The target is a MORN repeat variant from Streptomyces.

Target sequence: MTSPKRIDIDDPEVDMDGGGNLSYKGEPFTGEVAEYAGDSLISLDEYADGVLHGKSQEWHLNGTLSSAGRAKHGHPVGTWKQWHPNGSIASERVFAAAGRTMLSDRAWDENGNLTREWQRNTD

Starting nanobody (VHH), numbered sequentially like the target: EVQLVESGGGLVQPGRSLTLSCAASGSTISLKKMGWYRQAPGKQRELVAAIILRSTTYADSVKGRFTISRDNAKNSIYLQMNSLRPEDTALYYCARLIFPNGPLAYWGQGTQVTVSS

The two are predicted to dock like this:
Amino acid sequence: MTSPKRIDIDDPEVDMDGGGNLSYKGEPFTGEVAEYAGDSLISLDEYADGVLHGKSQEWHLNGTLSSAGRAKHGHPVGTWKQWHPNGSIASERVFAAAGRTMLSDRAWDENGNLTREWQRNTD
Amino acid sequence: EVQLVESGGGLVQPGRSLTLSCAASGSTISLKKMGWYRQAPGKQRELVAAIILRSTTYADSVKGRFTISRDNAKNSIYLQMNSLRPEDTALYYCARLIFPNGPLAYWGQGTQVTVSS
């Protein structure tokens, strides 16, 4: 194995260009990219050949999940969810399997009340 | 919920400057991949500027006039807008970027910038 399975986004050998292409020691990175706030893990993203590919996760400082979804080849796919710090669902966005196109978007406040709802028209 | 609160918009004359601010509530959101979007009436929303780790990118229409910056101590990002033009009139949104130039999470209602004589 010529590179680590997980790197810290704050490592000085990590670089990311404006298109989101991530390199480690000058090479496109494959593996997990973590971000910490102090000792707390706040983000963990899977990369393949320098692009976001696989799971993408974020956490609130209290340790509960704040965001989760999946990417393929640098684009969101499927259902992306976000949660309030109290653990209740904050939003749910659905993306097309072919990428980039958002099919629906819903949001809720901390009490579970729907505050936003949109769905792409289908013919 | 992580919240992003935009401020600093207003009505200004062409050629003047404004600074937009975006404060993240709590410290539960990464500021490493952040951006500003804008949407004018009747137009699609467009990415104006992004700051991704140590890199910044800008829409061609604002290069040389707008500057994005990040202040981790204040848990905030900024958009300095110089030499404003009527075509910069729009509702400006701060966003966390998962995918540069792709879909984003929106955390606020935006701040209006109007450039008019």

All structures and effects on binding described here are computational predictions, not measurements.

The first variant carries K32W in CDR1, where the lysine lies against target I9 and E35 and forms salt bridges with D10 and E35. The modelled interaction gets weaker. W32 touches target I9 and M16 and hydrogen-bonds to E35, while binder L53, A105 and W107 gain contacts with target V14, Q82 and R93, respectively. These additions apparently cannot replace a positive charge between two acidic side chains.

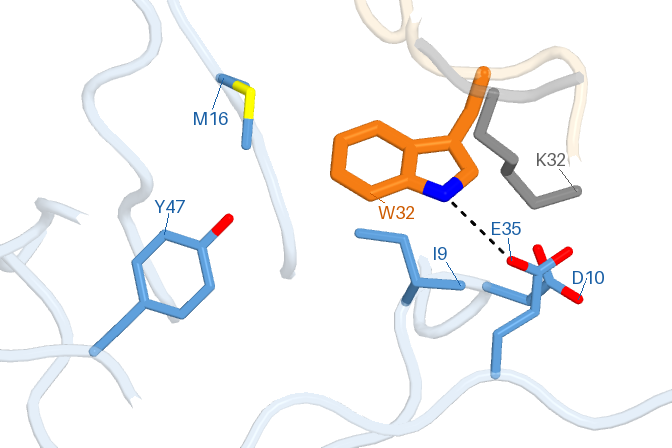
K32W is shown with the old side chain in gray, the new one in orange, and target I9, D10, M16, E35 and Y47 in blue. Dashes in these pictures mark polar contacts in a single prediction; only those that persist from model to model count as bonds in the text.

In CDR3, I98T replaces an isoleucine that rests on target W80. Predicted affinity is essentially unchanged. The smaller, more polar threonine only grazes target E58 and W80, suggesting that close packing here contributes little. The parent sequence keeps I98.

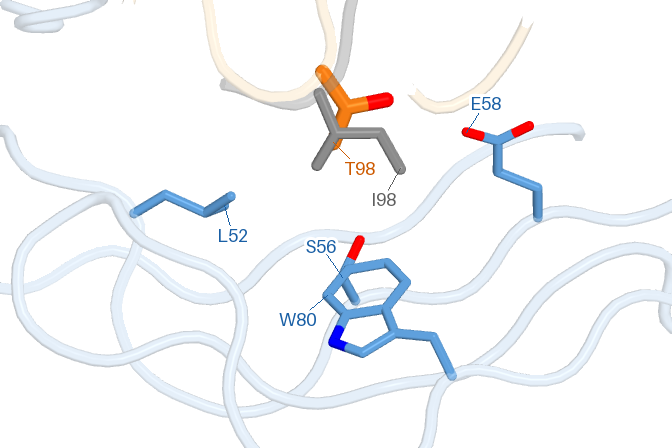
I98T is shown with target L52, S56, E58 and W80.

S55N alters a CDR2 serine that hydrogen-bonds to the backbone of target M16. The variant scores level with the parent sequence and is not retained. Asparagine makes the same backbone contact, which probably makes the two residues interchangeable.

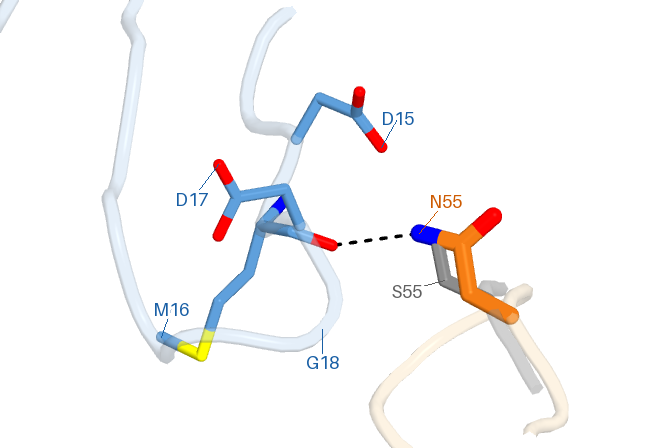
S55N appears beside target D15, M16, D17 and G18.

S27R/A105G changes CDR1 S27, which brushes target L61, and CDR3 A105, which lightly contacts target Q82 and R93. The pair has no appreciable effect on modelled binding and is set aside. R27 settles against target L61, G105 has no persistent partner, and packing on target E35 passes from binder K32 to S30. The substitutions may each be neutral or may offset one another.

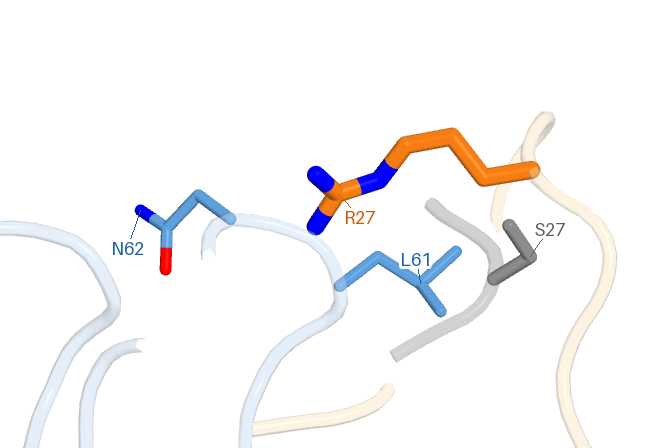
S27R is drawn with target L61 and N62.

K32Y puts tyrosine in place of the CDR1 lysine that pairs with target D10 and E35. This variant is predicted to bind far more weakly. No reliable arrangement of the complex emerges, so the tyrosine cannot be assigned contacts. As with tryptophan, loss of the positive charge is a plausible cause.

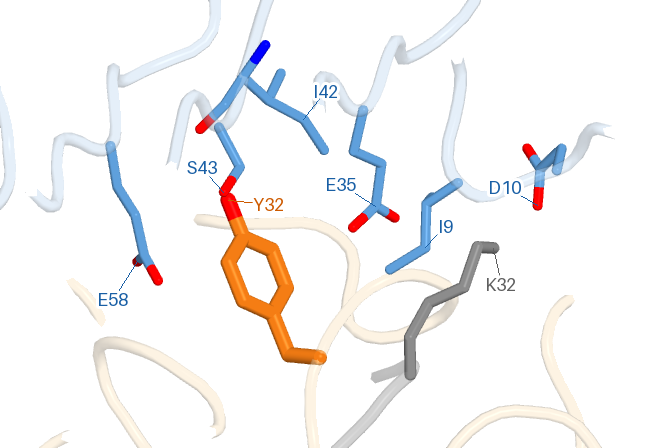
The K32Y variant is overlaid on the parent pose, with target I9, D10, E35, I42, S43 and E58.

K32D exchanges the same lysine, salt-bridged to target D10 and E35, for aspartate. The substitution is expected to reduce affinity sharply, and the binder cannot be placed on the target with confidence. A carboxylate would probably be repelled by the two acidic residues that attract lysine. K32 stays in the parent sequence.

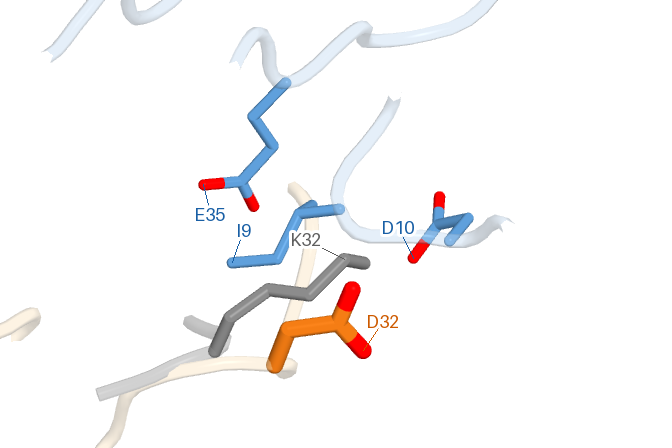
K32D is shown with target I9, D10 and E35.

T28S removes a methyl group from a CDR1 threonine that leans on target H60. The modelled interaction is about as strong as before, and T28 is kept. Serine makes no lasting target contact, so the threonine's contact with H60 appears dispensable.

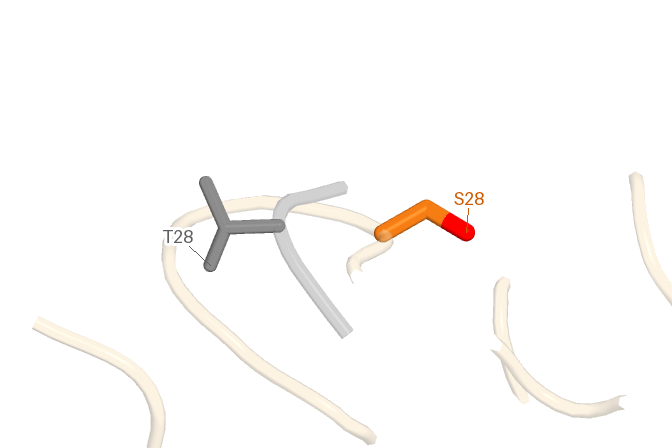
T28S is shown with the parent binder overlaid on the new pose and no target residue near enough to draw.

S55R places arginine at the CDR2 site where serine bonds to the target M16 backbone. Predicted binding hardly moves, and the substitution is not carried forward. Arginine preserves that bond, adds a salt bridge to target D15 and lies against D17. The cost of ordering and desolvating a long, charged side chain may cancel the value of these contacts.

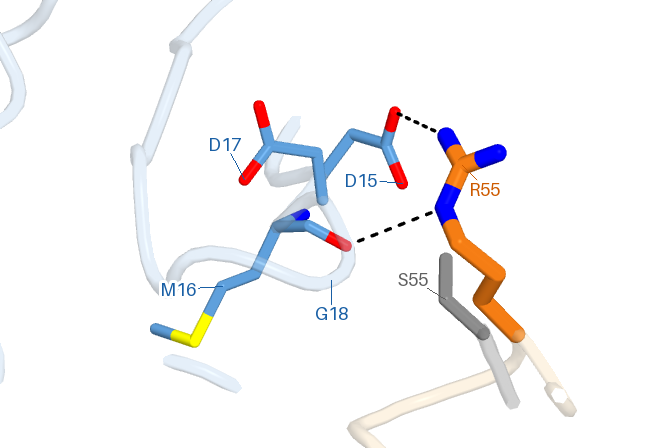
S55R is drawn alongside target D15, M16, D17 and G18.

With T28I, the CDR1 threonine next to target H60 becomes a fully hydrophobic residue. The variant scores about the same as the parent sequence, which stays in place. I28 only skims target L61, while binder Y106 gains a hydrogen bond to target S66. The result again suggests that little depends on the side chain at position 28.

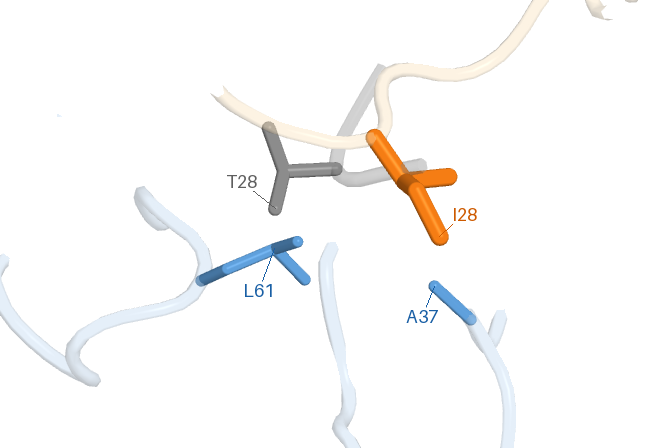
T28I is shown near target A37 and L61, with the parent binder overlaid on the new pose.

S55G removes the side chain of the CDR2 serine that bonds to the backbone of target M16. No clear change in affinity is predicted, and serine remains. Glycine has no consistent contact with the target, which implies that the hydrogen bond is worth little by itself, perhaps because water can substitute for it.

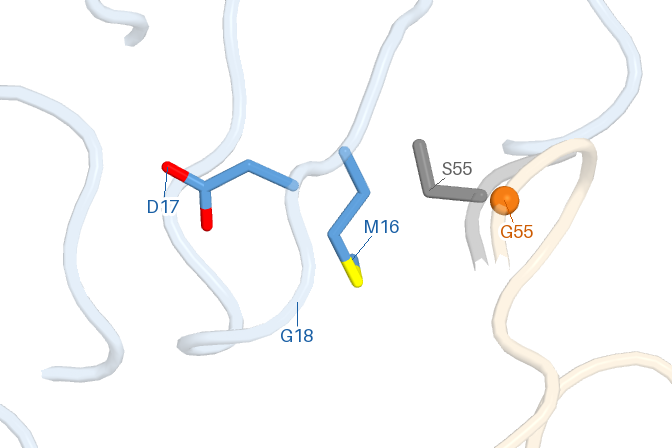
S55G appears with target M16, D17 and G18.

The neighbouring CDR2 substitution R54Y replaces an arginine that forms a salt bridge with target D15 and a hydrogen bond to the V14 backbone. It is predicted to destabilize the complex and is dropped. Tyrosine holds neither interaction and finds no other stable partner. This acidic site seems to suit arginine, which supplies both a positive charge and hydrogen-bond donors.

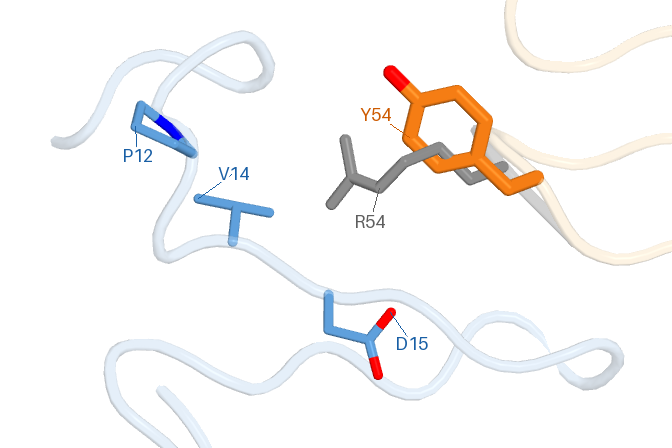
R54Y is shown with target P12, V14 and D15.

I29V/S55T combines a substitution at CDR1 I29, which has no regular target contact, with one at CDR2 S55, bonded to the target M16 backbone. The modelled interaction gets stronger, and this variant becomes the parent sequence. V29 also lacks a regular contact, whereas T55 keeps the hydrogen bond and packs against target D17. Threonine may provide that packing at less cost in flexibility than arginine, or valine may adjust the shape of CDR1. Neither substitution is tested alone, so the gain belongs to the pair.

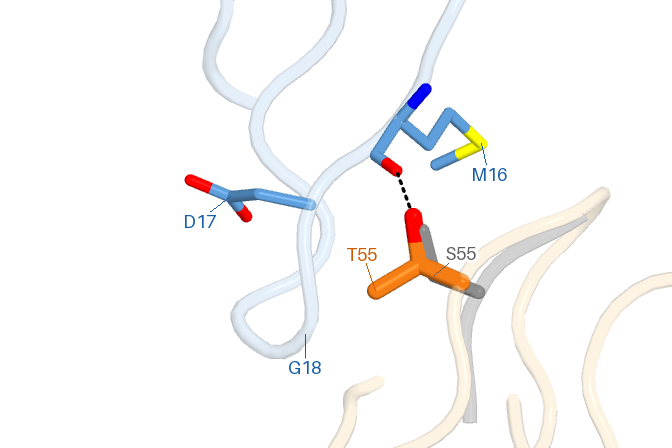
S55T is drawn with target M16, D17 and G18.

P100V changes a CDR3 proline that sits against target G19 and G20. The variant is predicted to bind more tightly, and V100 joins the parent sequence. Valine contacts target G19, and binder L53 gains a contact with target V14. The local contacts do not explain the improvement, although releasing proline's backbone constraint may let the loop settle more favorably.

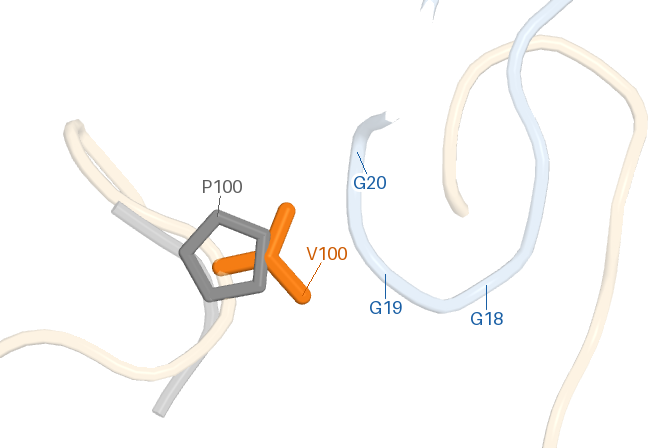
P100V is shown beside target G18, G19 and G20.

T28L introduces leucine at the CDR1 threonine, which in the current parent sequence rests on target L61. Expected affinity stays about the same, and the substitution is not adopted. L28 has no sustained target contact, but binder V29 now meets target I42 and L61. The neighbouring residue may make up for the packing lost at position 28.

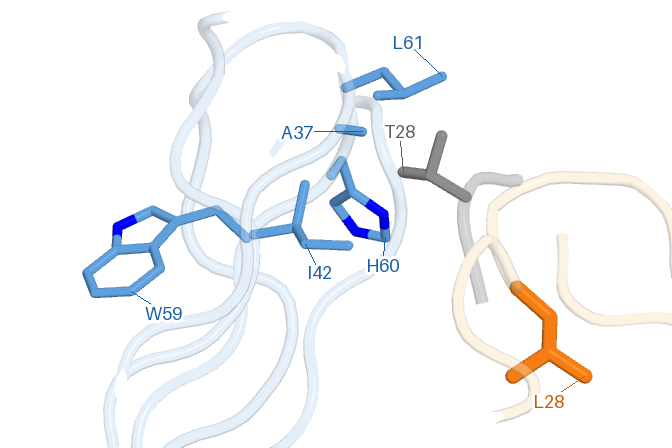
T28L appears with target A37, I42, W59, H60 and L61.

F99H substitutes histidine for the CDR3 phenylalanine that lies among target L52, A71, G74, H75, P76 and W80. The variant scores far below the parent sequence. Of those partners, histidine retains only L52, and binder L104 also loses its contacts with target P76, W80 and F95. A salt bridge from binder K33 to target D45 and a contact from binder T57 to target G18 appear but do not compensate. The smaller, more polar ring probably suits this largely nonpolar pocket poorly, loosening the nearby part of CDR3.

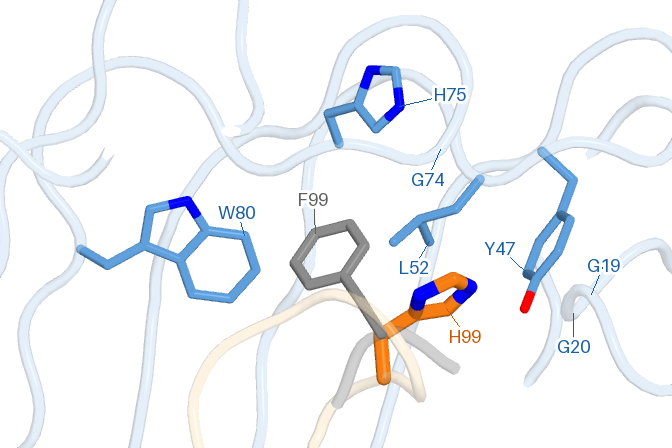
F99H is shown with target G19, G20, Y47, L52, G74, H75 and W80.

K32Y/V100P replaces the CDR1 lysine that contacts target I9, D10 and E35 and restores proline in CDR3, where valine touches target G19. Together the substitutions are expected to reduce affinity, and the parent sequence is unchanged. Y32 lies against target I9, M16 and E35 and hydrogen-bonds to D45, while P100 still meets G19. The lost salt bridges and the reversal of P100V probably both contribute, although this variant does not separate them.

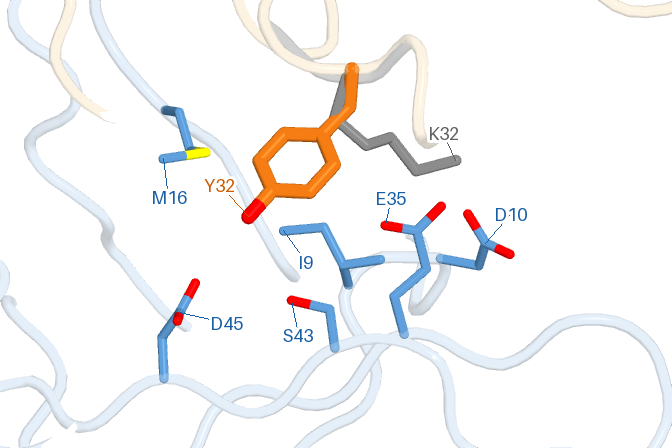
K32Y is drawn with target I9, D10, M16, E35, S43 and D45.

P103A alters a CDR3 proline that contacts target P76 and F95. The substitution is predicted to stabilize the complex and is carried forward. Alanine keeps only the contact with P76, and binder N101 gains a hydrogen bond to the backbone of target G74. Contacts from binder L53 to target V14 and from binder L104 to target P76 disappear. A less constrained loop may allow the new hydrogen bond, outweighing the lost packing.

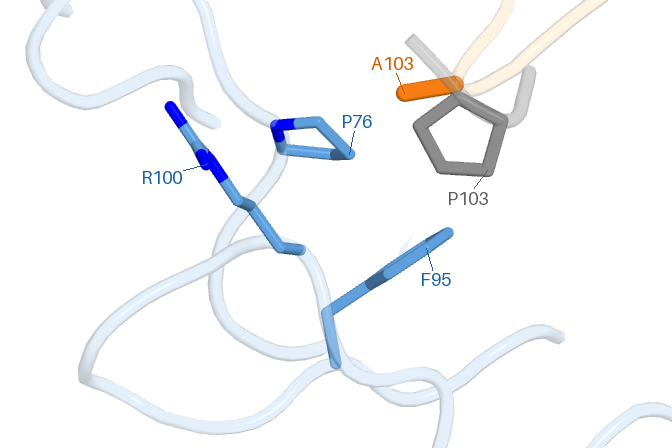
Binder substitution P103A is shown with target P76, F95 and R100.

The best design overall is I29V/S55T/P100V/P103A. It is predicted to bind far more tightly than the starting nanobody, and its interface is modelled with confidence.

Final sequence: EVQLVESGGGLVQPGRSLTLSCAASGSTVSLKKMGWYRQAPGKQRELVAAIILRTTTYADSVKGRFTISRDNAKNSIYLQMNSLRPEDTALYYCARLIFVNGALAYWGQGTQVTVSS

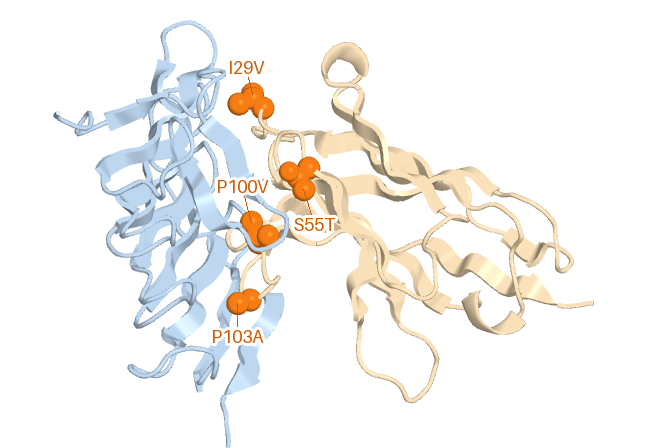
The whole final complex is shown with the target in pale blue, the binder in pale orange and the side chains that differ from the start as orange spheres.

The predictions favor a binder that combines a hydrophobic anchor with positive charges facing the target's acidic residues. Binder F99 supplies the anchor, filling the pocket around target L52, P76 and W80 with a nonpolar aromatic ring. Binder K32 pairs with target D10 and E35, and binder R54 engages target D15 and the V14 backbone. The substitutions to avoid are histidine at 99, aromatic or acidic residues at 32, and tyrosine at 54, even where they create other contacts. In the final model, binder I52 and L53 also cover target M16, binder L104 lies on target W80 and R93, and binder R96 pairs with target E58, but no variant tests these positions.

Around this core, the predictions favor modest changes. In CDR3, small nonpolar residues do better than proline, with valine at 100 against target G19 and G20 and alanine at 103 against target P76. Valine at 29 and threonine at 55 are favored as a pair. Binder positions 28 and 55 otherwise accept varied side chains, and 98 accepts threonine, with little predicted effect, so an added contact or salt bridge at such sites should not be assumed to improve the design.